# Side-chain swaps in a minibinder against flavin reductase

The target was flavin reductase from Actinomycetota: MIEHGPVLPVWLCAGCAAPWPCATRRHELLQEYVASPIALALYMGSYYVSASQDMSWAPAGTLHRRFLGWLR

The starting minibinder was: HKTLAEKFLDFFRDLAVEQDRAESEELKRQLNDLLSKFVRNVKAALREHHHGHHHFDERLKEVIEDAQRDLRRIVEKFA

Predicted starting complex, target first:
């Protein structure tokens, strides 16, 4: 089983090397959290905070779209 | 009528806009502190709910509203 988790601090997917969260991980999370959108937002929000610290050079709007923009 | 989840996500979006607009390092620091505080407060509200505390929706709404108010106050201070 290939896990699609983040490789920190570079934030690439361990399974496919795409920027995390990769398309596969986004799909898994949307299905896992179908009944609990606030929990998914908190899960991804916590990662967004960590990513903004690791990738402080990246614009906040870019990180927001990457980590949170697909939740809607 | 936005849902509670939509209001929660709106805070992150609104904050990101202000983070990108910010020109002062002190403003950037205060915005980062607000983000960290917001996430901590939401996690606390979830822990209270998990332990059987009532009024989770009302508590989360207050956390979001307070965070939005704090965002406006911080931005206005540096206007």
């Amino acid at each position: 089983m290939i896990e699609h988790g983040p490789v920190l601090p570079v934030w690439l997917c361990a399974g496919c090397a795409a920027p995390w969260p990769c398309a596969t991980r986004r799909h898994e999370l949307l299905q896992e959290y179908v009944a609990s959108p606030i929990a998914l937002a908190l899960y991804m929000g916590s990662y967004y905070v960590s990513a903004s610290q690791d990738m402080s050079w990246a614009p906040a709007g870019t990180l927001h779209r990457r980590f949170l923009g697909w939740l809607r | 009528h936005k849902t509670l989840a939509e209001k929660f996500l709106d805070f992150f979006r609104d904050l990101a806009v202000e983070q990108d607009r910010a020109e002062s390092e002190e403003l950037k620091r205060q915005l980062n502190d607000l983000l960290s505080k917001f996430v901590r407060n939401v996690k606390a509200a979830l822990r209270e709910h998990h332990h059987g505390h009532h009024h989770f929706d009302e508590r989360l709404k207050e956390v979001i509203e307070d965070a939005q108010r704090d965002l406006r106050r911080i931005v206005e201070k540096f206007a």

All structures here were predicted, and every verdict on binding was computed from them rather than measured.

## Step 1: Leu46 to Val

Consider Leu46 to Val in the binder's second helix, which tended to leave predicted binding alone. Neither version could be placed reliably on the target, so there were no contacts to interpret. The starting design remained the reference, the best so far.

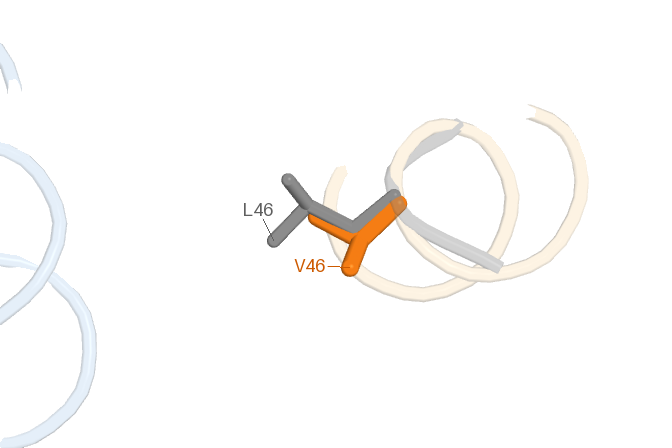
Leu46 (gray) to Val (orange), with the old binder laid onto the new pose and no target residue near enough to appear in blue. These views use one predicted model apiece and draw its polar contacts as dashes; the text follows the consensus of the predictions, so the two can differ.

## Step 2: Ala45 to Val

Against the target, Ala45 to Val made for an essentially unchanged binder in the prediction. The larger side chain, also on helix 2, found no consistent partner on the target, which may be why it mattered little. The swap was not kept.

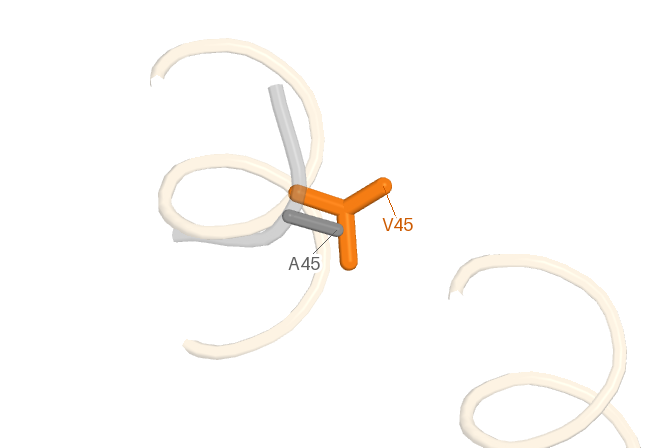
Ala45 to Val, with the old binder overlaid on the new pose and no target residue within drawing range.

## Step 3: Phe8 to Gly and Ala16 to Gln

With Phe8 to Gly and Ala16 to Gln, the modelled association seemed to deteriorate. Both sat in helix 1, and neither design docked convincingly. Glycine removes a large hydrophobic group and tends to loosen helices, while glutamine needs more room than alanine, so either could have been responsible. Both were dropped.

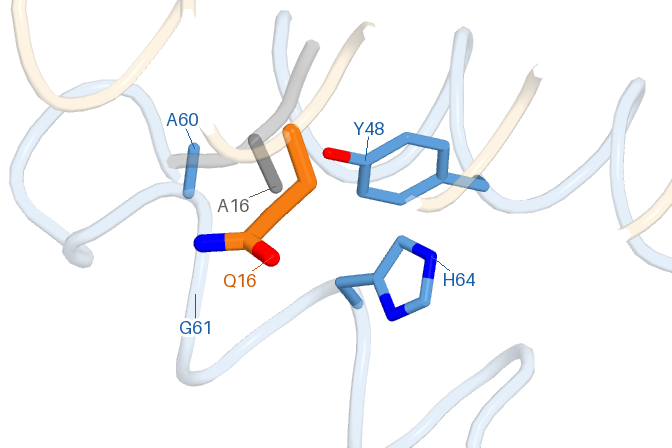
Ala16 to Gln, with target Tyr48, Ala60, Gly61 and His64.

## Step 4: Asp20 to Arg and Ser36 to Ile

Take Asp20 to Arg with Ser36 to Ile, which together tended to worsen predicted binding. One reversed a charge on helix 1, and the other added a branched hydrophobic group to helix 2. The placement stayed uncertain, so contacts could not explain the loss. The reference stood.

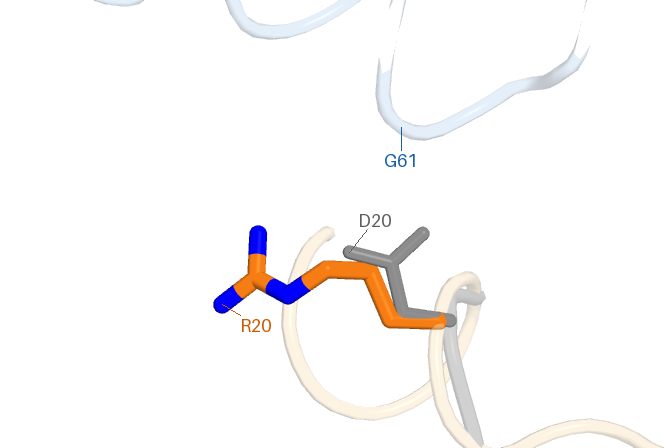
Asp20 to Arg near target Gly61, with the old binder overlaid on the new pose.

## Step 5: Arg13 to Glu and Leu27 to Gly

Arg13 to Glu with Leu27 to Gly made for a far better predicted binder, and the pair became the reference. The binder now had a well-defined position. Its Glu13, on helix 1, lay against target His64, shared a backbone hydrogen bond with it, and formed a salt bridge with target Arg72. Gly27, on helix 2, made no lasting contact.

Plausibly, the charge reversal turned repulsion between arginines into attraction. The swaps came together, however, so an indirect contribution from the glycine could not be excluded.

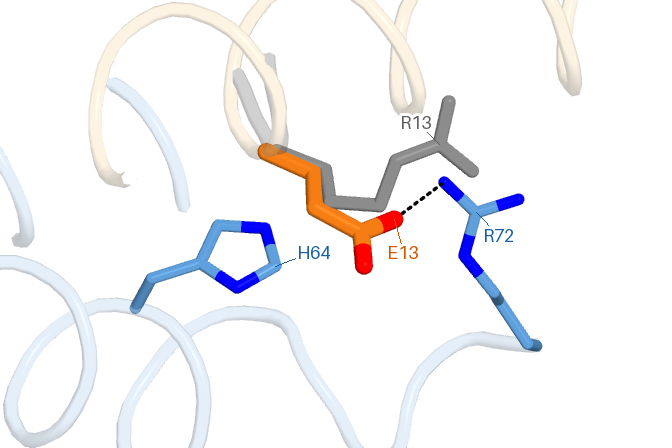
Arg13 to Glu, with target His64 and Arg72.

## Step 6: Ser36 to Leu

With Ser36 to Leu, the computed association seemed to improve greatly, and the swap was carried forward. Local contacts did not explain this, since serine and leucine alike only grazed target Val49 and Gln53.

The differences lay elsewhere. Binder Phe8 gained packing with target Ile38, Phe12 with target Val49, and Leu9 with target Leu68 in place of Arg72. On helix 2, Leu35 lost its packing with target Tyr48, as did Val39 with target Ser46. Leucine, which favors helices more than serine does, may have helped the binder settle with helix 1 against more hydrophobic surface.

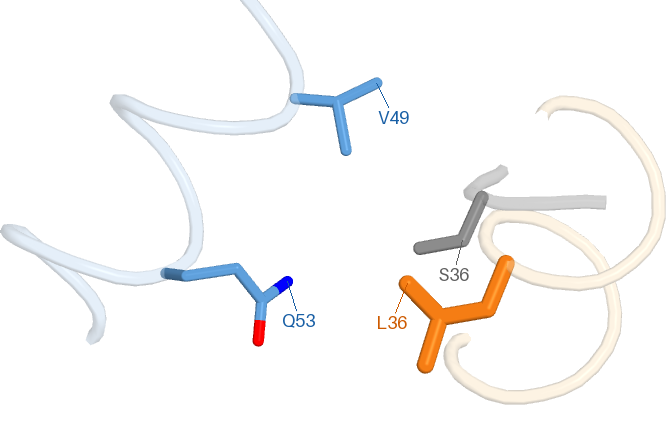
Ser36 to Leu, with target Val49 and Gln53.

## Step 7: Leu35 to Asp

Consider Leu35 to Asp, which worsened predicted binding sharply. From helix 2, the leucine had rested on target Val49, whereas aspartate only brushed target Tyr48, Val49 and Ser52. Binder Leu4 also lost its hold on target Ile38. A short, charged side chain probably could not replace the nonpolar cover that leucine provided, and Leu35 stayed.

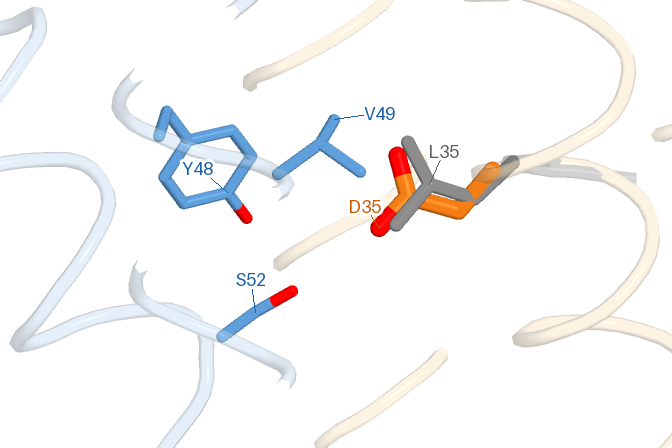
Leu35 to Asp, with target Tyr48, Val49 and Ser52.

## Step 8: Asp20 to Met

Against the target, Asp20 to Met made for a far worse binder in the model. The aspartate had nestled against target Pro59 and Ala60 and hydrogen-bonded to the backbone of target Ala60 and Gly61. With methionine, the binder no longer had a dependable placement.

Those backbone groups sat at the start of a target helix, where exposed amides welcome a carboxylate. Methionine is a poor substitute for such a cap, and arginine may have had the same problem in step 4. Asp20 was retained.

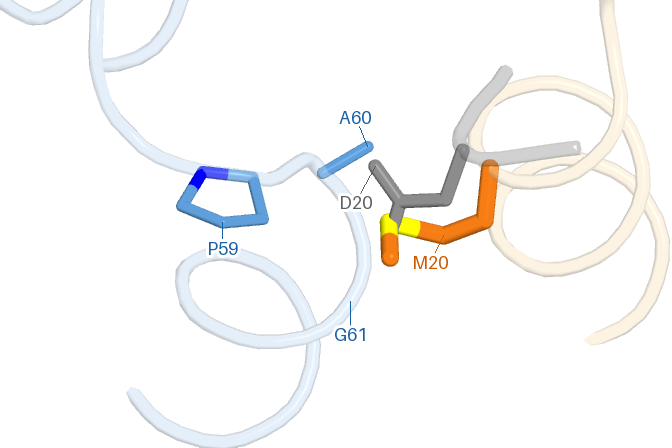
Asp20 to Met, with target Pro59, Ala60 and Gly61.

## Step 9: Phe8 to Tyr

With Phe8 to Tyr, the predicted association seemed to hold. The ring still met target Ala41 and Leu42 but gave up target Ile38, and binder Glu13 lost its backbone hydrogen bond to target His64. Either aromatic ring apparently covered enough of this hydrophobic patch. The reference kept phenylalanine.

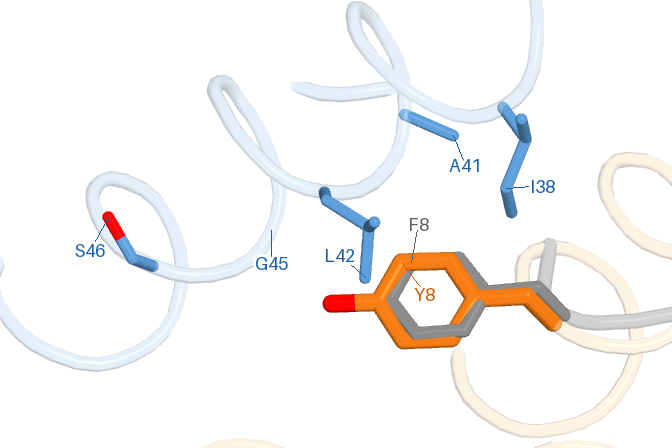
Phe8 to Tyr, with target Ile38, Ala41, Leu42, Gly45 and Ser46.

## Step 10: Val39 to Asp

Take Val39 to Asp on helix 2, which tended to improve predicted binding and entered the reference. Both side chains leaned on target Val49. Nearby, binder Asn32 gained a hydrogen bond to target Gln53, and binder Leu36 closed onto the same glutamine, although the backbone bond between Glu13 and target His64 was lost.

The benefit may have come from a small adjustment of helix 2. Aspartate had fared very differently at position 35, so sharing a target neighbor did not mean sharing a side-chain preference.

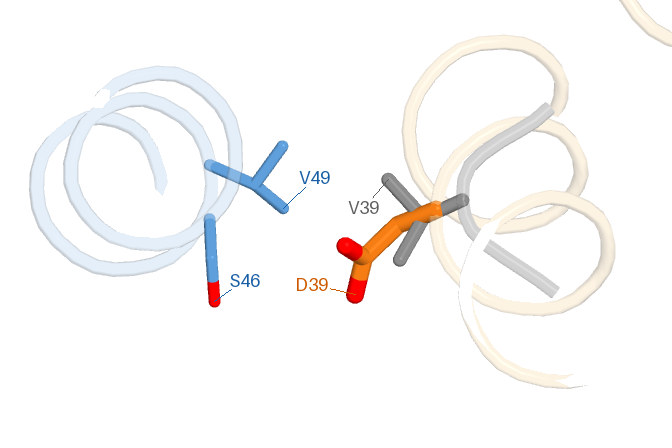
Val39 to Asp, with target Ser46 and Val49.

## Step 11: Glu13 to Asp

Glu13 to Asp made for a binder with much the same expected affinity. The shorter acid stayed against target His64 and recovered the backbone hydrogen bond there, but lost the salt bridge to target Arg72. These changes may have offset each other, or the bridge may have mattered less than simply avoiding a positive charge. Glu13 stayed.

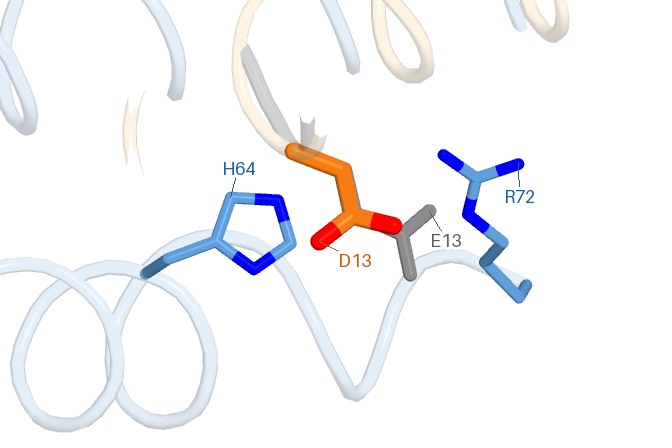
Glu13 to Asp, with target His64 and Arg72.

## Step 12: Phe12 to Leu

With Phe12 to Leu, the modelled association seemed steady. From helix 1, the ring had spanned target Gly45, Tyr48, Val49 and Leu68, of which leucine kept Tyr48 and Leu68. Binder Phe8 traded target Ile38 for Gly45, and Glu13 regained its backbone bond to target His64. The neighbors perhaps made up for the smaller side chain. The reference was unchanged.

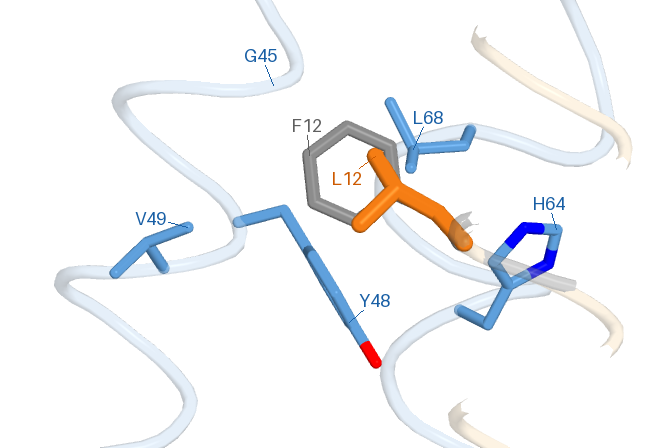
Phe12 to Leu, with target Gly45, Tyr48, Val49, His64 and Leu68.

## Step 13: Asn32 to Thr and Leu36 to Ser

Consider Asn32 to Thr with Leu36 to Ser, which tended to leave computed binding alone and were not adopted. The asparagine's hydrogen bond and the leucine's packing, both with target Gln53, disappeared, and neither replacement held a steady contact.

This undid the swap from step 6 without undoing its large gain. Asp39 or Thr32 may have made leucine dispensable, but the contacts did not settle it. The result also cast doubt on target Gln53 as the explanation for step 10.

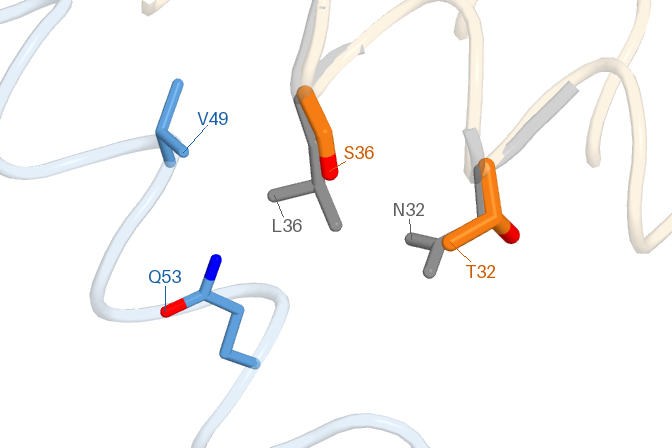
Asn32 to Thr and Leu36 to Ser, with target Val49 and Gln53.

## Step 14: Leu9 to Ile

Against the target, Leu9 to Ile on helix 1 made for a comparable predicted binder. Isoleucine kept target Ala41 and Leu71, lost target Leu68, and made its backbone hydrogen bond with target His64 instead of Arg72. Binder Glu13 regained its own backbone bond to that histidine, while Phe8 slipped off target Ile38 and Ala16 off target His64. The trades apparently balanced, and Leu9 stayed.

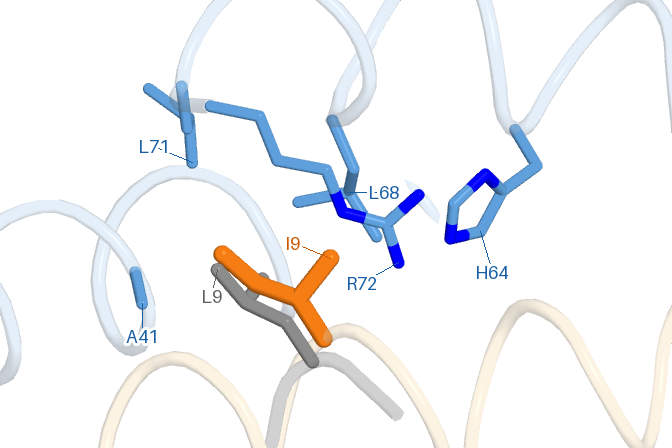
Leu9 to Ile, with target Ala41, His64, Leu68, Leu71 and Arg72.

## Step 15: Phe12 to Ser and Leu35 to Ile

With Phe12 to Ser and Leu35 to Ile, the predicted association seemed to hold. Serine replaced the ring's broad packing with a hydrogen bond to target His64, while Ile35 kept target Val49 and added Tyr48. Binder Leu46 reached target Leu42, Phe8 moved from target Ile38 to Gly45, Glu13 recovered its backbone bond to target His64, and Leu9 lost target Ala41.

Helix 2 may have compensated for the missing ring, but neither swap was tested alone. Neither was kept.

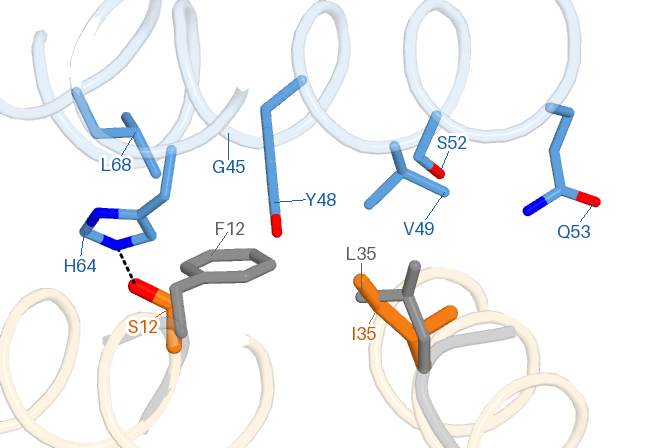
Phe12 to Ser and Leu35 to Ile, with target residues including Tyr48, Val49, His64 and Leu68.

## Step 16: Leu4 to Phe

Take Leu4 to Phe, early in helix 1, which left modelled binding about where it was. Leucine had sat against target Ile38, and the ring only skimmed it. Other binder residues also covered that isoleucine, which probably softened the loss. The reference kept Leu4.

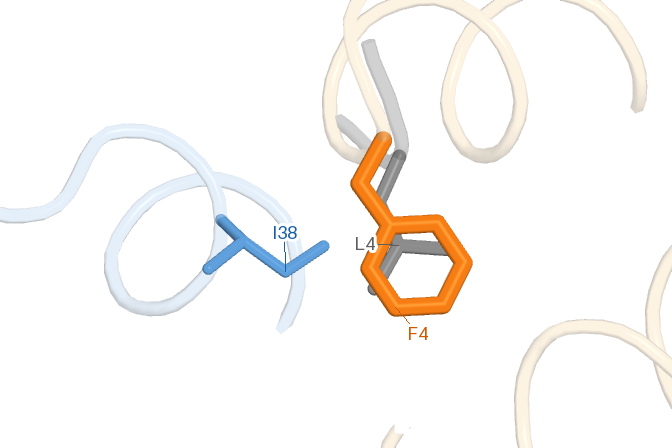
Leu4 to Phe, with target Ile38.

## Step 17: Leu60 to Val

Leu60 to Val, on the binder's third helix, made for a practically unchanged binder in the prediction. The shorter valine gave up leucine's contact with target Ile38, suggesting that this contact contributed little. The swap was not adopted.

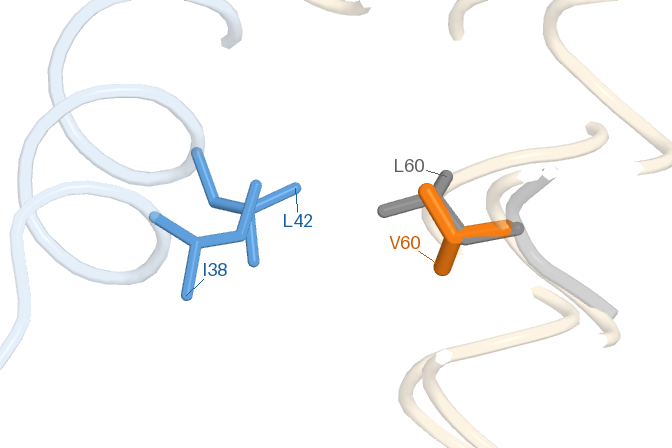
Leu60 to Val, with target Ile38 and Leu42.

## The best design and what this target wants

The reference from step 10 ranked best overall, with far better predicted binding than the start. It carried Arg13 to Glu, Leu27 to Gly, Ser36 to Leu and Val39 to Asp.

Its sequence was: HKTLAEKFLDFFEDLAVEQDRAESEEGKRQLNDLLLKFDRNVKAALREHHHGHHHFDERLKEVIEDAQRDLRRIVEKFA

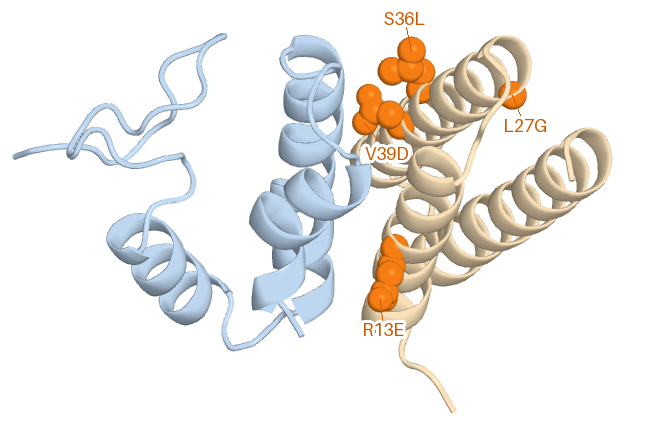
The whole complex, with the target pale blue, the binder pale orange and side chains that differ from the start as orange spheres.

The predictions favored an interface carried mainly by binder helix 1. Its hydrophobic stretch suited an aromatic ring at position 8, against target Ala41 and Leu42, and Leu or Ile at 9, against target Leu71. Phe12 covered target Tyr48 and Leu68, though Leu served equally and Ser passed alongside Ile35. Binder positions 4 and 60 tolerated the hydrophobic alternatives tried.

Farther along helix 1, the predictions favored acids: Glu or Asp at 13, near target His64 and Arg72, and especially Asp20, against the backbone of target Ala60 and Gly61. Between them, small Ala16 fitted against target Ala60 and His64.

On helix 2, they favored a hydrophobic residue at 35 against target Val49, and Asp over Val at 39. Leu36 helped greatly in one background but was dispensable in another.

The clearest things to avoid were an aspartate at 35 and the loss of Asp20. Gly8 with Gln16, and Arg20 with Ile36, were also disfavored, but only tested as pairs.